Client: The site on this Knr4/Smi1-like domain-containing protein from Pseudomonadota mixes aromatic rings with acidic side chains and exposed backbone. How does a nanobody cover the greasy parts while satisfying the polar ones?

The target is: MIKQNSFVPYPEAMLPKGFKYPQSYLKLAQSTHAINYDEQYSFPWWFENAESNISEVIDIYFEITGIPNLLPFARNQEWAACFDISDKSGNPKIIVVNLDNTKYYETFENFDTWLKEAENDGW

The starting nanobody is: QLQLVESGGGLVQAGGSMRLSCAASRNNGFRMVGWHRQAPGKQRELVAKIKFATIYYADSVKGRFTISRDNTKNTVYLQMNSLKVEDTAVYYCAAQPLHDPEIYWGQGTQVTVSS

Consultant: We can compare each mutant with the parent sequence, meaning the best design so far. All structures and binding effects here come from computer prediction, not laboratory measurement. Numbering runs sequentially along each chain and follows no antibody scheme.

Client: What's asparagine in place of His99, in the nanobody's CDR3, likely to do to binding?

Consultant: Likely enhance it. Histidine lies against target Tyr105 and hydrogen bonds to its backbone and to target Glu106. Asparagine gives up that packing and the side-chain bond to Glu106, but keeps the bonds involving backbone and adds one to the backbone of target Thr107. Its compact amide, both donor and acceptor, seems well suited to this strand. This mutant becomes the parent sequence.

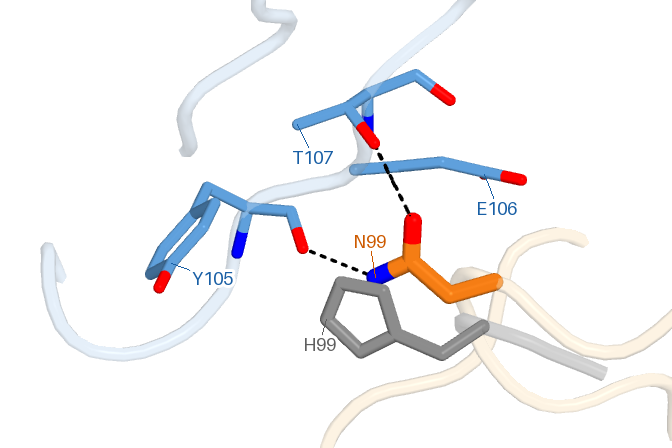
Asparagine (orange) in place of His99 (gray), with target Tyr105, Glu106 and Thr107 in blue. Here and below, any dashes link polar atoms that lie close in one sampled model; only those that persist from model to model count as bonds in the text.

Client: Is leucine in place of Ala53 in CDR2, with asparagine in place of Ala94 in CDR3, likely to strengthen binding?

Consultant: No, it probably weakens it greatly. Ala53 fits against target Asn76 and Gln77, and Ala94 against target Trp123. With both enlarged, no reliable binding arrangement emerges. Crowding is plausible, but neither mutation can be singled out.

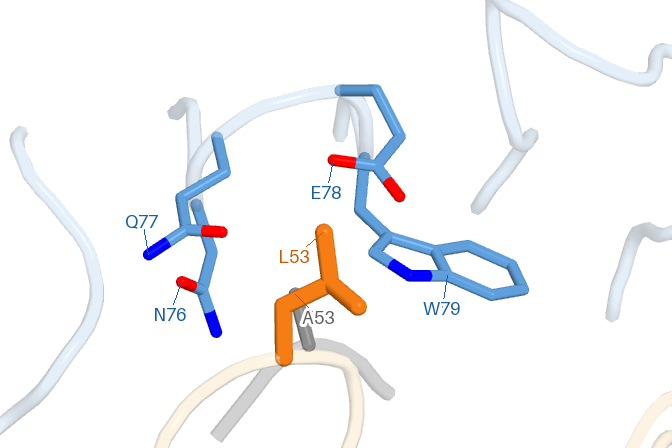
Leucine in place of Ala53, with target Asn76, Gln77, Glu78 and Trp79.

Client: Relative to the parent sequence, does threonine in place of Ile103 in CDR3 make a tighter or a looser binder?

Consultant: Tighter, by prediction. Isoleucine only rests against target Trp123, whereas threonine both touches it and hydrogen bonds to it, and binder Gln96 joins in around that residue. A branched side chain with a hydroxyl apparently serves better, even though binder Arg31 loses its salt bridge to target Glu117 and packing on target Phe108 falls away. The mutation is carried forward.

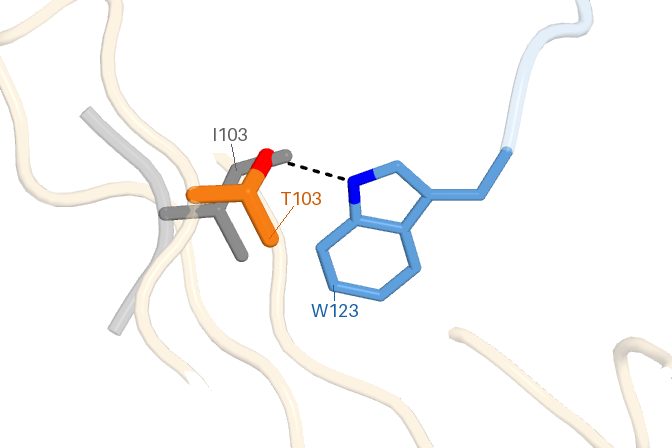
Threonine in place of Ile103, with target Trp123.

Client: What is the net effect of valine in place of Asn99?

Consultant: A large predicted loss in binding. The main-chain bond and packing with target Glu106 survive, but valine's hydrocarbon side chain cannot reproduce asparagine's hydrogen bonds to target Tyr105 and Thr107. That suggests the strand needs a polar partner.

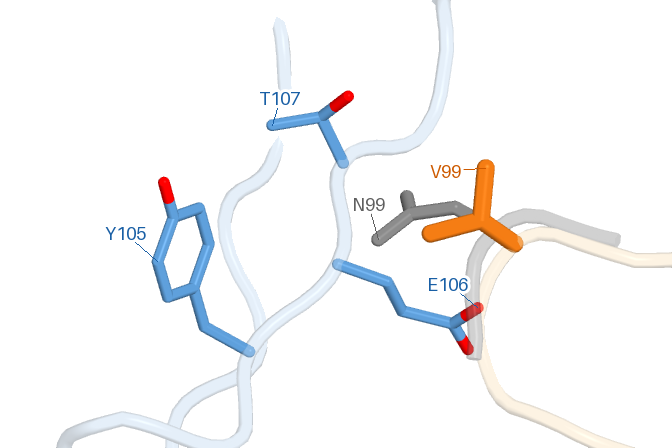
Valine in place of Asn99, with target Tyr105, Glu106 and Thr107.

Client: Take tyrosine in place of Phe52 and threonine in place of Tyr56, both in CDR2. Which binds more tightly, mutant or parent sequence?

Consultant: The mutant is predicted to. Tyr52 keeps phenylalanine's contacts with target Trp45, Trp79 and Val96, and its hydroxyl reaches target Glu106. Thr56 loses the old contact with target Tyr41 and finds no steady replacement, while binder Asn99 drops one bond to target Thr107. The new hydroxyl bond may explain the gain, but the mutations come together, so credit is uncertain. Both enter the parent sequence.

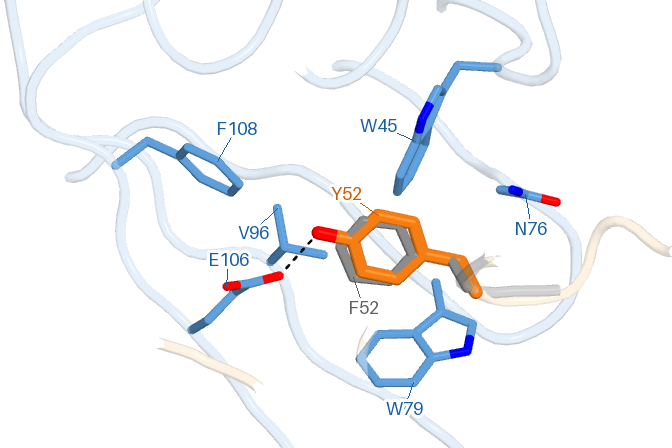
Tyrosine in place of Phe52, with target residues including Trp45, Trp79, Val96 and Glu106.

Client: What's valine in place of Ala53 likely to do to binding?

Consultant: Likely diminish it. Valine still touches target Gln77 but loses alanine's backbone hydrogen bond to it and the contact with target Asn76. Neighbouring binder Thr54 also lets go of target Pro44 and Asn76. The extra bulk probably pushes this stretch of CDR2 away.

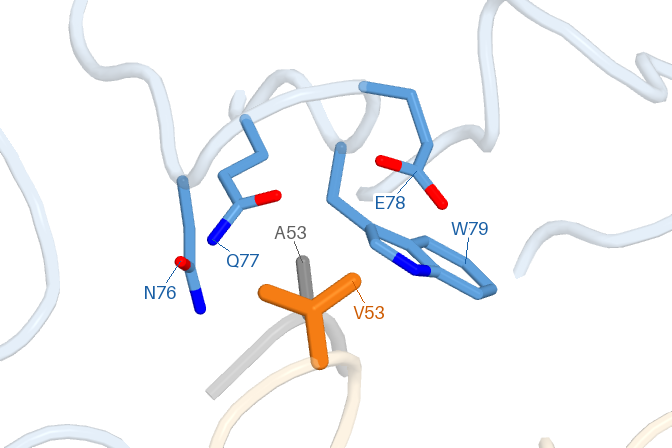
Valine in place of Ala53, with target Asn76, Gln77, Glu78 and Trp79.

Client: Is serine in place of Lys49 in CDR2, with arginine in place of Asn99, likely to strengthen binding?

Consultant: No, it probably weakens it severely, and the complex cannot be modelled with confidence. Lys49 normally lies along target Trp123 and bonds to the backbone of target Gly122. Serine may be too short for that, and arginine too long for asparagine's strand bonds, but their effects cannot be separated.

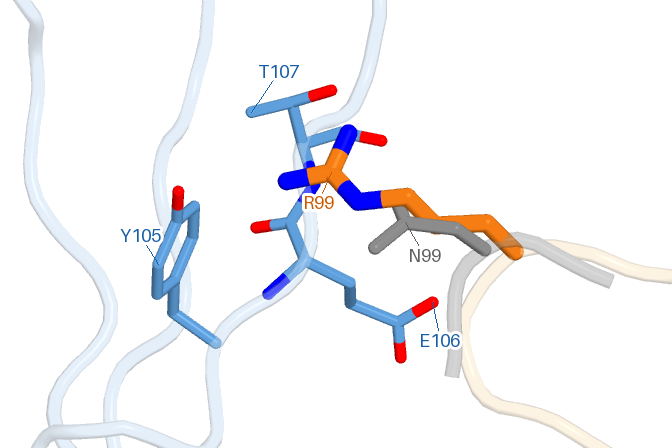
Arginine in place of Asn99, laid onto the parent sequence's pose, with target Tyr105, Glu106 and Thr107.

Client: Is the mutant with serine in place of Asn28, in CDR1, a tighter or a looser binder?

Consultant: Neither; predicted affinity roughly matches the parent sequence, which stays. Both small polar residues only graze target Tyr104, so little seems at stake.

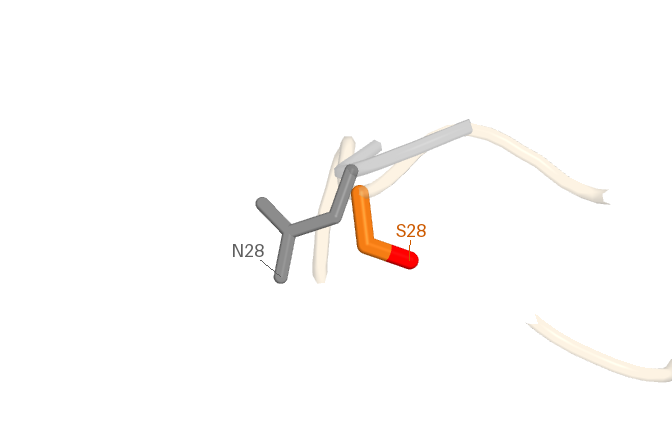
Serine in place of Asn28, with no target residue near enough to be drawn.

Client: What is the net effect of lysine in place of Met32 in CDR1, plus asparagine in place of Thr56?

Consultant: Essentially none is predicted. Lysine preserves methionine's contact with target Trp123 and adds a hydrogen bond to the backbone of target Gly122, while binder Asn71 meets target Tyr104. Position 56 has no lasting target contact either way. Neither mutation is kept.

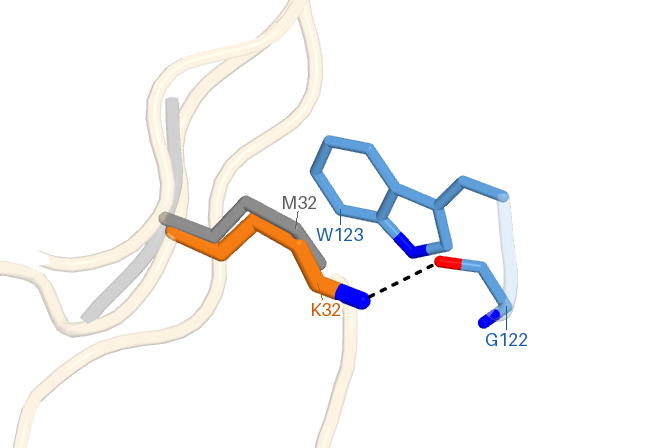
Lysine in place of Met32 in the double mutant, with target Gly122 and Trp123.

Client: Compare lysine in place of Met32 alone with the parent sequence: which binds more tightly?

Consultant: Neither; they look equivalent in the predictions. The same new contacts appear, implying that asparagine at 56 masks nothing. The added bond may only repay the cost of taking water away from lysine's charge. Met32 stays.

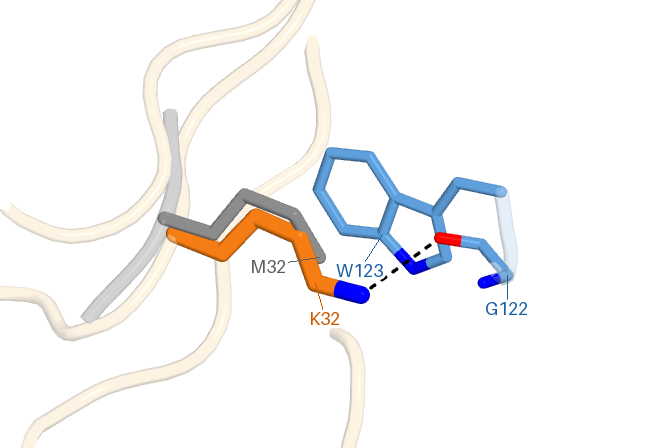
Lysine in place of Met32, with target Gly122 and Trp123.

Client: What's phenylalanine in place of Tyr52, together with phenylalanine in place of Leu98 in CDR3, likely to do to binding?

Consultant: Likely diminish it sharply. Position 52 keeps its hydrophobic contacts but loses the bond to target Glu106. Phe98 still meets target Trp79, Tyr104 and Glu106, but loses leucine's contact with Tyr105, and binder Lys49 switches its backbone partner from target Gly122 to Trp123. The missing hydroxyl, the bulkier residue at 98, or both could be responsible.

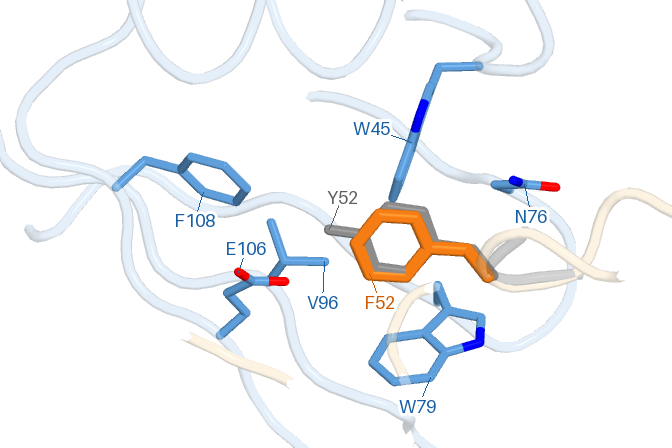
Phenylalanine in place of Tyr52, with target residues including Trp45, Trp79, Val96 and Glu106.

Client: Is leucine in place of Val33, in CDR1, likely to strengthen binding?

Consultant: No, it's probably neutral. Either hydrophobic residue scarcely reaches target Trp123, so the extra carbon appears to offer the interface nothing. Val33 remains.

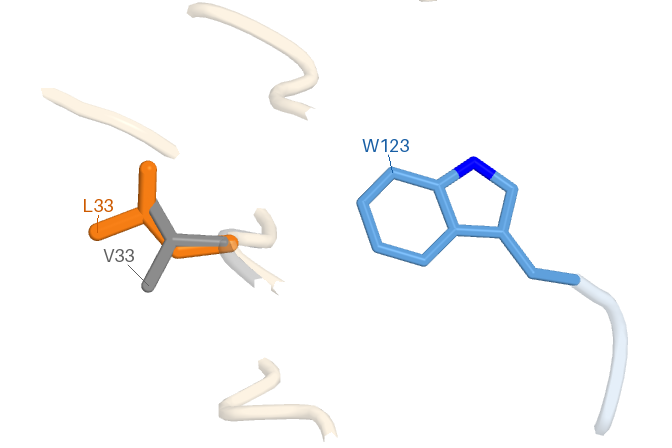
Leucine in place of Val33, with target Trp123.

Client: Does lysine in place of Tyr52 give a tighter or a looser binder?

Consultant: Far looser, as modelled. Lysine forms a salt bridge with target Glu106 and still touches target Trp79, but abandons Trp45 and Val96. Binder Lys49 also loses its bond to target Gly122, and binder Leu98 its contact with target Tyr105. Pairing charges apparently cannot replace a broad ring on this hydrophobic patch.

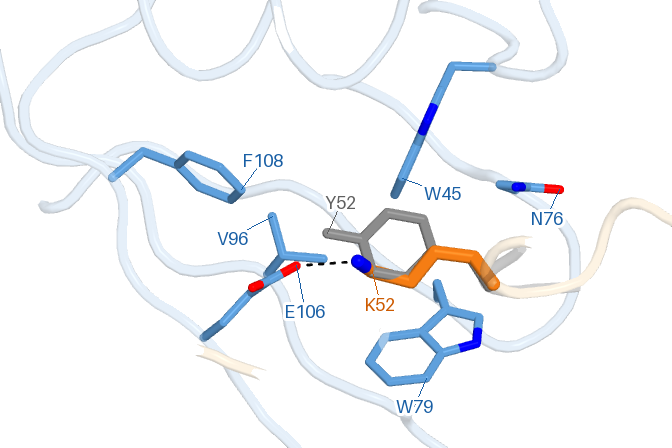
Lysine in place of Tyr52, with target residues including Trp45, Trp79, Val96 and Glu106.

Client: What is the net effect of proline in place of Gly34, in CDR1?

Consultant: A large predicted loss, with no trustworthy placement on the target. Glycine only brushes target Trp123, so its contacts don't explain this. Proline restricts the backbone and removes an amide hydrogen, which may disturb the nanobody's own fold.

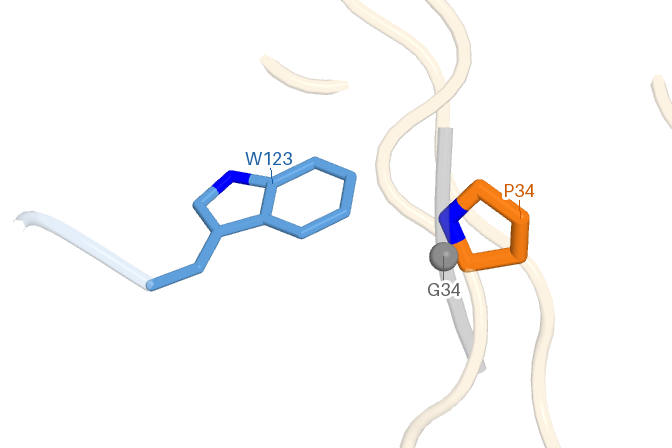
Proline in place of Gly34, laid onto the parent sequence's pose, with target Trp123.

Client: Which binds more tightly, the mutant with valine in place of Tyr52 or the parent sequence?

Consultant: The parent sequence, by a wide predicted margin. The mutant yields no convincing complex. Valine is hydrophobic, but presumably too short to span target Trp45, Trp79 and Val96, and it has no hydroxyl for target Glu106.

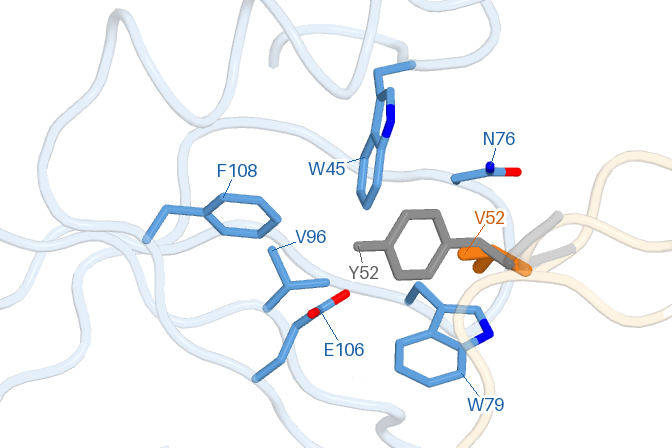
Valine in place of Tyr52, laid onto the parent sequence's pose, with target residues including Trp45, Trp79, Val96 and Glu106.

Client: What's glycine in place of Ala94 likely to do to binding?

Consultant: Likely nothing. Removing the methyl group nearly ends this position's contact with target Trp123, which binder Leu46 also leaves. In possible compensation, binder Trp105 settles against that residue and binder His36 bonds to its backbone. Ala94 is retained.

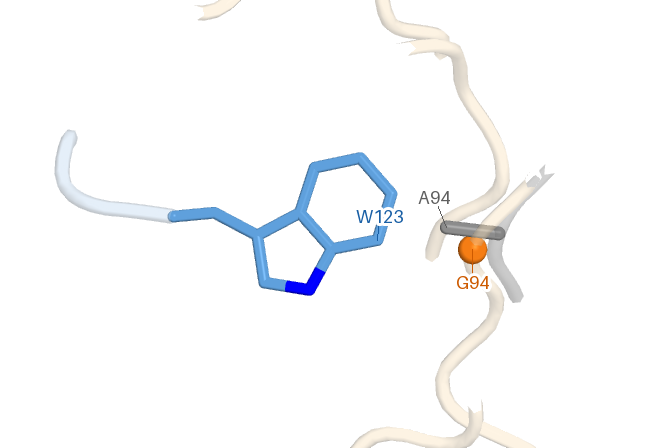
Glycine in place of Ala94, with target Trp123.

Client: Which design comes out best overall?

Consultant: The one with tyrosine in place of Phe52, threonine in place of Tyr56, asparagine in place of His99 and threonine in place of Ile103. It is predicted to bind far better than the start, with a confidently modelled interface.

Its sequence is: QLQLVESGGGLVQAGGSMRLSCAASRNNGFRMVGWHRQAPGKQRELVAKIKYATITYADSVKGRFTISRDNTKNTVYLQMNSLKVEDTAVYYCAAQPLNDPETYWGQGTQVTVSS

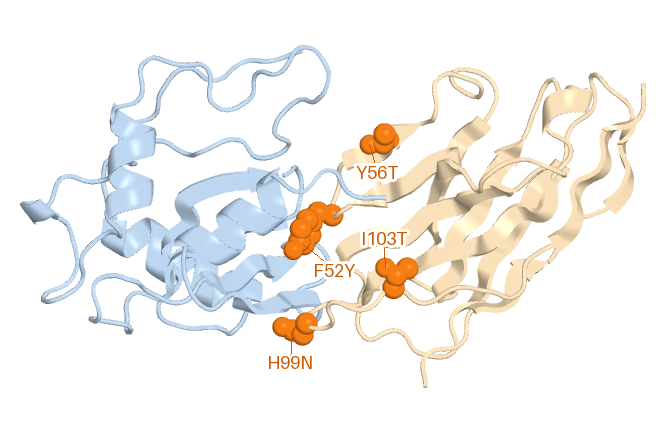
The final complex, with the target pale blue, the binder pale orange and side chains that differ from the start as orange spheres.

Client: So what does this target want from a binder?

Consultant: The predictions favor an aromatic ring at binder position 52, with tyrosine covering target Trp45, Trp79 and Val96 while bonding to Glu106. They favor a compact amide at 99 for the backbone of target Tyr105 and Thr107, threonine at 103 to touch and hydrogen bond to target Trp123, and small alanine at 53 against target Asn76 and Gln77.

Binder Lys49 and Leu98 look worth keeping, though each is changed only alongside another mutation. Binder Arg31 and Lys51 supply salt bridges to target Glu106 and Glu117, but their importance is untested. Positions 28, 32, 33 and 56 tolerate the substitutions tried, as does 94 with glycine.

The predictions argue against losing the ring at 52, adding bulk at 53, putting valine at 99 or placing proline at 34. An added polar contact is no guarantee of a gain, and looks most useful where the existing packing survives.